# Substitutions in a nanobody against a GIY-YIG nuclease family protein

The target was a GIY-YIG nuclease family protein from Actinomycetes.

Target sequence: MTATLPTGPILTVGRLGSLPGAAGRYFHQSLFEAIPWSRRWIFDDADIVTAIYLISDSQDRLRWLGQVNRNDGLPGRLAQHHTSPTKRAVFAKIRILHLADWTPPEAIDTIEGRCADLLQIRQSMRPRVWPSASAWPELVV

Starting nanobody, numbered sequentially along its chain: DVQLQASGGGSVQAGGSLRLSCVASQNISDLLAMGWYRQVPGSQRERVALILLNLIRTAGSVEGRFTISRDNAKNSIYLQMNNLKPEDSAVYYCRASTDGSYWGQGTQVTVSS

Co-folded model of the target and the binder:
Amino acid sequence: MTATLPTGPILTVGRLGSLPGAAGRYFHQSLFEAIPWSRRWIFDDADIVTAIYLISDSQDRLRWLGQVNRNDGLPGRLAQHHTSPTKRAVFAKIRILHLADWTPPEAIDTIEGRCADLLQIRQSMRPRVWPSASAWPELVV
Amino acid sequence: DVQLQASGGGSVQAGGSLRLSCVASQNISDLLAMGWYRQVPGSQRERVALILLNLIRTAGSVEGRFTISRDNAKNSIYLQMNNLKPEDSAVYYCRASTDGSYWGQGTQVTVSS
């Protein structure tokens, strides 16, 4: 039996607009004009190593909030997601909060947690769990 | 479906500059990504610079020396290449991505010592 993925809020301009501030001094760029999941191959050459990413369904409802900070970068992480039939059934669009290359892991965790707080998803997208954002002022600002 | 015409290549001494141009057959504001790649004989094409919507990425080996830009009114992207080095010698290709990937004809850049 495969568990269904939780469904989060619609990614409105207002909700997305709050997220660059979560990156603090590690902010590099945002790519919030959504890229279709079917076109994720476009990231193969983009050299995105360190990011918070958001995946939504076709109705722009958040289905996954995650981070990447790895040698194979965003493409490697998206390829892992694509192996799941449950995720393929609902994943439709990708948005990126691009962070400075090799942002410290503890800062990335804190940024992801801050994003979860700003999106107000800790309760509504259970059983997913995101890191604490309590250290955000010290580690990120 | 998308035709790309690259130009601006040539020969230059080390330390010099060149500006490559790539004109697209359709409105570039409709394209998902555009970029410049280069290839030395016997090697794979490597990404030099990319515009993915509003995101810009430049290869580390040319960062600070090369700048990609776009001009929607002229339906073109450019690569400004400064402080050229012999290792920058290659055939340079522009690429556009939308429903698929399209390549222009290459333009040769040769940097002599």

Every structure and binding effect described here was predicted by computation, not measured.

## CDR2 along the target strand

The first variant carried Leu55→Asn in the binder's CDR2, where leucine lay against target Gln29 and Ile48. The substitution was predicted to decrease affinity greatly. No reliable bound structure emerged, perhaps because a polar amide could not replace leucine's nonpolar packing.

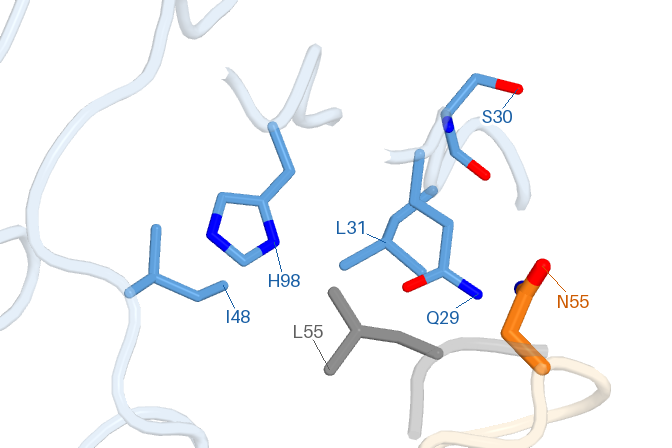
Leu55→Asn near target Gln29, Leu31 and Ile48, with the old side chain gray, the new one orange and target residues blue. In every panel, a dashed line is a polar contact in that particular model; the description keeps to bonds found in a majority of the models.

Arg57→Leu replaced a CDR2 arginine that formed salt bridges with target Asp47 and Asp101, hydrogen-bonded to the backbone of Ala46 and Asp47, and touched Ala46 and His98. The modelled complex was tighter, and this became the best design so far. Leu57 kept only the contact with target Ala46. The contacts alone did not explain the gain, though salt bridges can repay less than it costs to strip water from their charges.

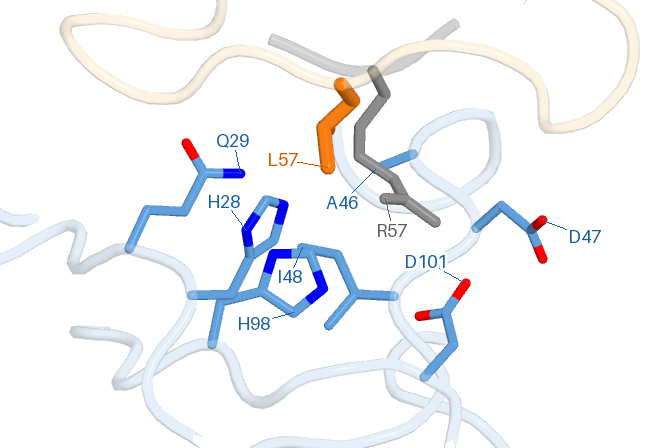
Arg57→Leu near target Ala46, Asp47, His98 and Asp101.

Leu55→Ser/Leu57→Thr altered two leucines, the first now resting on target Gln29 and Leu31, the second on Ala46. The pair was a large setback for predicted binding. The binder could not be placed with confidence, possibly because small hydroxyl side chains offered too little nonpolar surface.

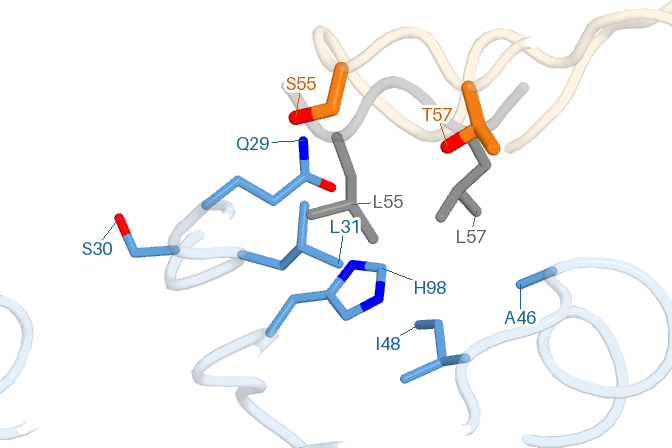
Leu55→Ser/Leu57→Thr near target Gln29, Leu31 and Ala46.

## CDR2 hydrogen bonds and CDR3 at the target helix

In Ile56→Ser/Ser97→Glu, the CDR2 isoleucine had hydrogen-bonded through its backbone to target Gln29, and the CDR3 serine had touched target Trp41. Computed affinity fell sharply. Ser56 kept the backbone bond and Glu97 met target Trp41 and Ile42, so no lost contact accounted for the result. A charge against these nonpolar helix residues may have been costly, but neither substitution was tested alone.

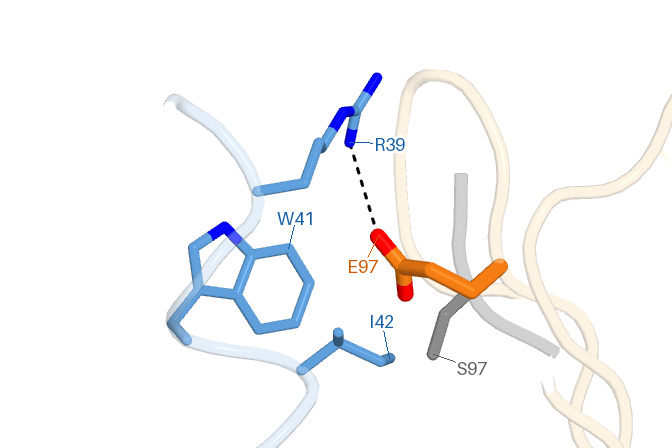
Ser97→Glu near target Arg39, Trp41 and Ile42.

Leu50→Tyr/Asn54→Leu changed a CDR2 leucine lying on target Ala46 and an asparagine bonded to the backbone of target Ser30. The complex was predicted to be far looser than with the best design so far, and its geometry was uncertain. Tyrosine may have been too bulky, or leucine's inability to make the side-chain hydrogen bond may have mattered.

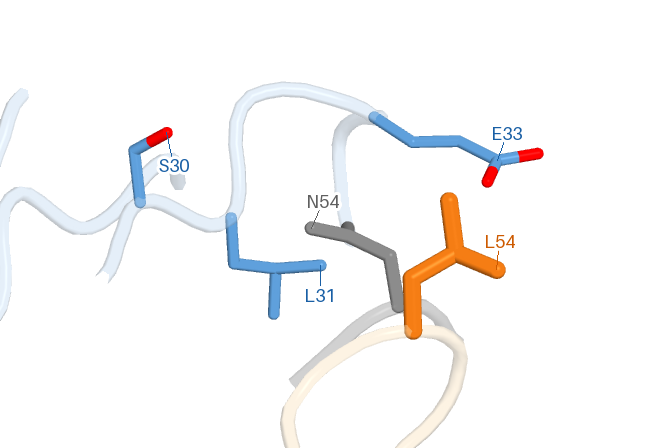
Asn54→Leu near target Ser30, Leu31 and Glu33.

Asn54→Ser/Thr58→Tyr replaced the same asparagine along with a CDR2 threonine that had no consistent target contact. The pair was an improvement for predicted binding and was carried forward. Ser54 kept the bond to target Ser30 and added one to Glu33, while Tyr58 still made no lasting contact. Either the added bond or an indirect effect of tyrosine on the loop could have helped.

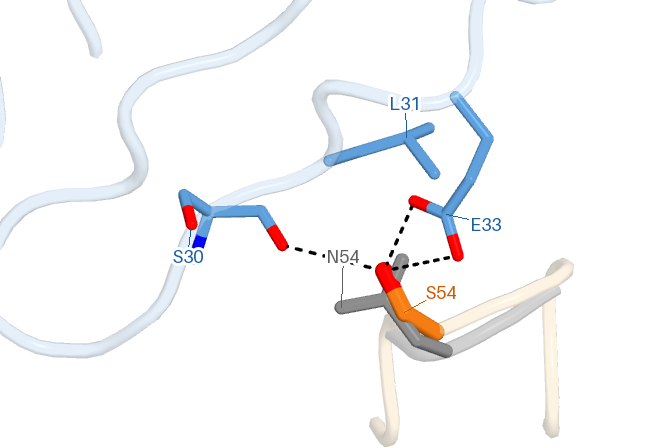
Asn54→Ser near target Ser30, Leu31 and Glu33.

Ser101→Thr added a methyl group to a CDR3 residue that only grazed target Trp41. The substitution left predicted affinity about the same and was not kept. Threonine was just as peripheral, which probably explained the lack of effect.

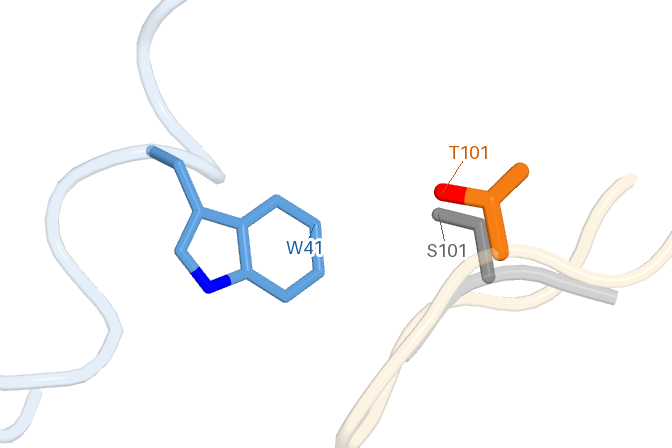
Ser101→Thr near target Trp41.

Asp99→Trp put a large aromatic ring in CDR3, where aspartate had brushed target Arg39 and Trp41. The modelled complex was looser. Trp99 did lie against target Arg39, but that packing may not have made up for removing a negative charge near the arginine.

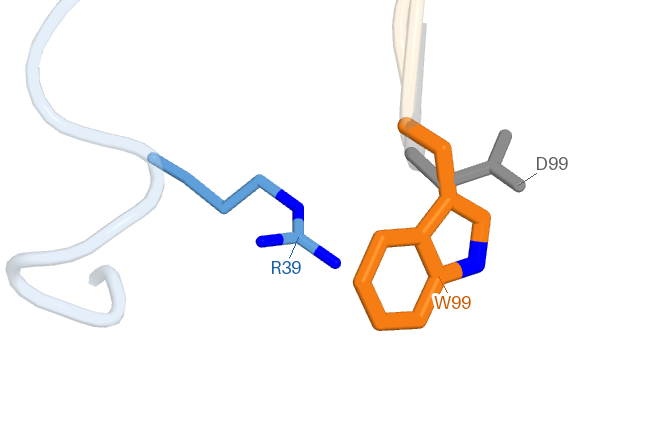
Asp99→Trp near target Arg39.

## The nonpolar surface from target Leu31 to Phe43

Leu52→Gln/Thr98→Met changed a CDR2 leucine nestled among target Leu31, Ile35, Ile42 and Phe43, and a CDR3 threonine whose backbone bonded to target Arg39. Together they were a severe setback for computed binding. No dependable binding arrangement was found. A polar amide in that hydrophobic cluster was a plausible cause, although methionine could have contributed.

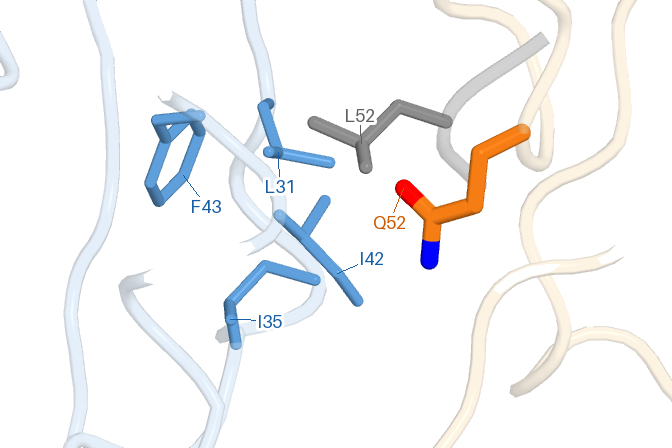
Leu52→Gln, with the variant laid onto the earlier design's pose, near target Leu31, Ile35, Ile42 and Phe43.

Leu55→Asp introduced a charge where leucine spanned target Gln29, Ser30 and Leu31. Predicted affinity decreased greatly. Asp55 retained only Leu31 of those partners and sat near target Glu33, which probably repelled it. Elsewhere, binder Leu53 left target Leu31. In the binder's framework, Arg47 lost its bond to the backbone of target Asp45, and Tyr37 switched from that residue's side chain to its backbone.

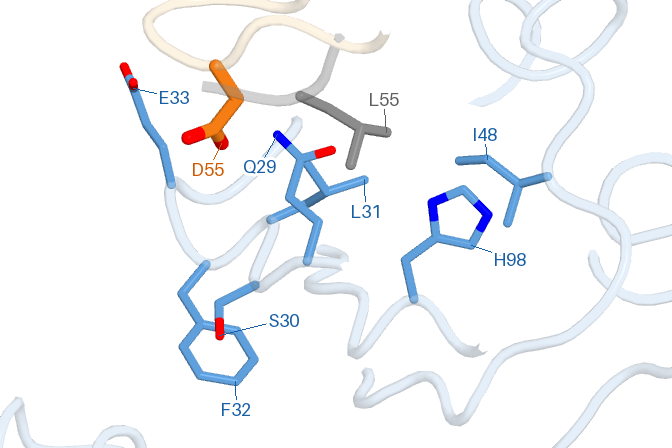
Leu55→Asp near target Gln29, Ser30, Leu31 and Glu33.

Leu52→Ile/Thr98→Tyr returned to the leucine in the hydrophobic cluster and the threonine bonded to target Arg39. The complex was predicted to be far tighter, making this the best design so far. Ile52 gave up target Leu31 but kept Ile35, Ile42 and Phe43, and Tyr98 preserved the backbone bond. In CDR1, binder Leu32 newly reached target Ile35 and Pro36. Isoleucine's different branching may have let the loops settle more closely, but its effect could not be separated from tyrosine's.

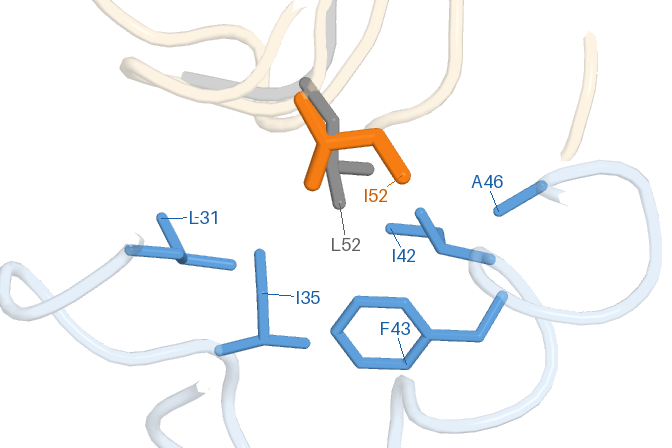
Leu52→Ile near target Leu31, Ile35, Ile42 and Phe43.

Ile52→Val/Leu55→Phe shortened the side chain on target Ile35, Ile42 and Phe43 and enlarged the one on Gln29 and Leu31. This was a large setback for predicted binding. Phe55 spread further, onto target Ser30, Ile48, Ile96 and His98, and binder Leu53 met target Glu33. However, Val52 lost target Phe43, and binder Leu32 lost target Ile35 and Pro36. The ring may have displaced the binder, or valine may have underfilled the cluster.

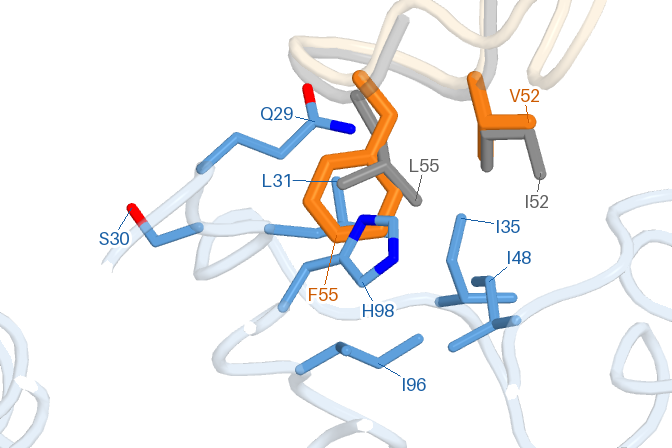
Ile52→Val/Leu55→Phe near target Gln29, Leu31, Ile35, Ile48, Ile96 and His98.

## Around the target loop at Glu33 and Ile35

Ser54→Tyr replaced the serine that hydrogen-bonded to target Glu33 and the Ser30 backbone. The substitution decreased computed affinity. Tyr54 and its neighbor Leu53 leaned on target Glu33, but serine's hydrogen bonds were gone, suggesting that packing was a poor replacement for them.

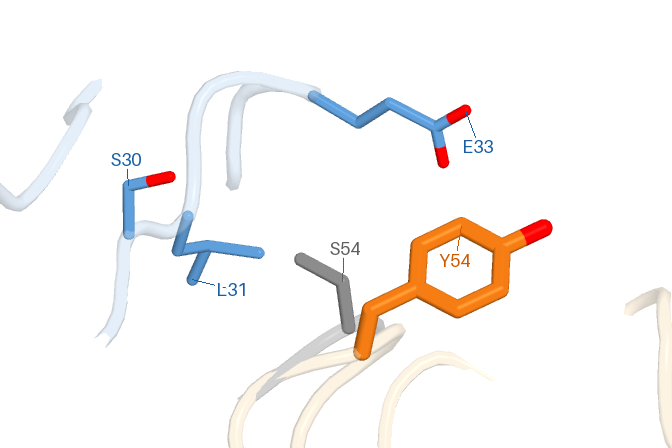
Ser54→Tyr near target Ser30, Leu31 and Glu33.

Ser54→Asn exchanged that same hydrogen-bonding serine for the original residue. The modelled complex was about as tight as with the best design so far, and serine stayed. Asn54 bonded to the target Ser30 backbone but not to Glu33, which binder Leu53 now touched. The Ser30 bond therefore seemed the more important, and the earlier gain from Asn54→Ser/Thr58→Tyr may have owed something to Tyr58.

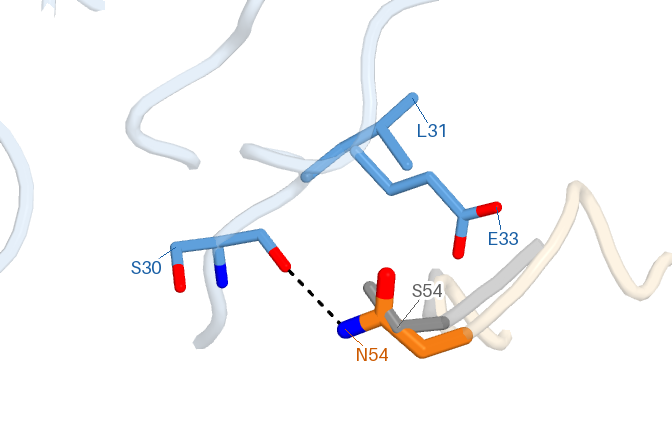
Ser54→Asn near target Ser30, Leu31 and Glu33.

Leu55→Gln placed a longer, uncharged polar side chain where leucine touched target Gln29 and Leu31. It was a major setback for predicted binding. Gln55 lay against target Leu31 and Glu33 and made backbone-mediated hydrogen bonds with target Phe32 and Glu33. Meanwhile, binder Leu32 lost target Ile35 and Pro36, and the framework contacts around target Asp45 and Asp47 rearranged. Satisfying the amide apparently came at the expense of the wider fit.

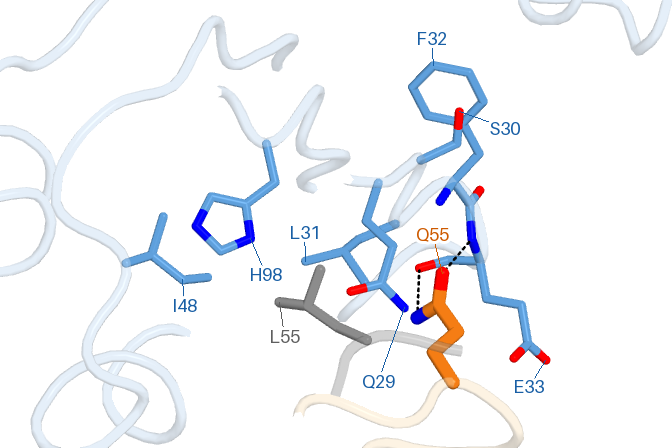
Leu55→Gln near target Gln29, Leu31, Phe32 and Glu33.

Leu32→His/Ser97→Thr altered the CDR1 leucine covering target Ile35, Pro36, Arg39 and Ile42, and the CDR3 serine on target Trp41 and Ile42. The pair lowered predicted affinity. Both new residues kept the same partners, so the contacts gave no explanation, though histidine's polarity or threonine's extra bulk may have fitted less well.

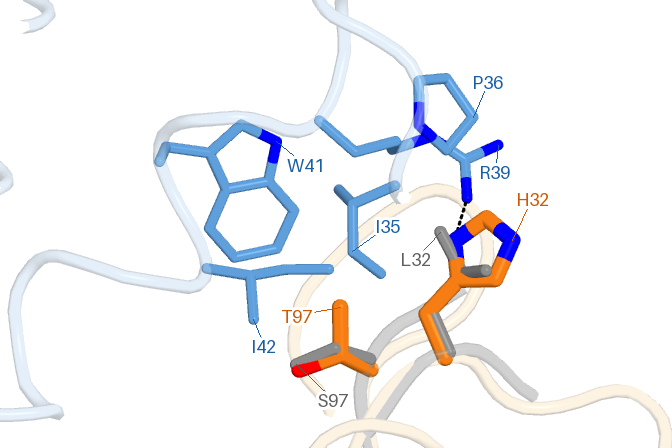
Leu32→His/Ser97→Thr near target Ile35, Pro36, Arg39, Trp41 and Ile42.

## The whole interface

The best design overall carried Leu52→Ile/Asn54→Ser/Arg57→Leu/Thr58→Tyr/Thr98→Tyr. It was predicted to bind far better than the starting nanobody, with a confidently modelled interface.

Final sequence: DVQLQASGGGSVQAGGSLRLSCVASQNISDLLAMGWYRQVPGSQRERVALIILSLILYAGSVEGRFTISRDNAKNSIYLQMNNLKPEDSAVYYCRASYDGSYWGQGTQVTVSS

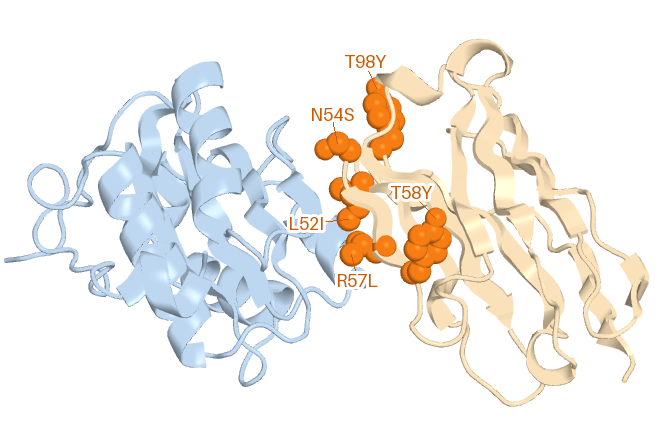
The final complex, with the target pale blue, the binder pale orange and side chains that differ from the start as orange spheres.

The predictions favored aliphatic side chains across the target's nonpolar surface: binder Leu32 and Ile52 around target Ile35 and Ile42, binder Leu53 and Leu55 around target Leu31, and binder Leu50 and Leu57 on target Ala46. Position 55 appeared especially demanding, since every variant that replaced its leucine, whether with a polar, acidic or aromatic residue, fared far worse.

Polar contacts surrounded this packing. Position 54 did best with serine or asparagine, both able to bond to the target Ser30 backbone. The binder backbone at positions 56 and 98 held target Gln29 and Arg39, respectively, while binder Tyr37, Arg47 and Arg95, never varied, engaged target Asp45. Tyrosines at 58 and 98 belonged to favored pairs, but their own contributions remained unresolved.

The predictions argued against large aromatic residues at binder positions 54 and 99. Less certainly, because the evidence came from paired substitutions, they also disfavored a polar or shorter side chain at 52, histidine at 32, tyrosine at 50, and glutamate or threonine at 97.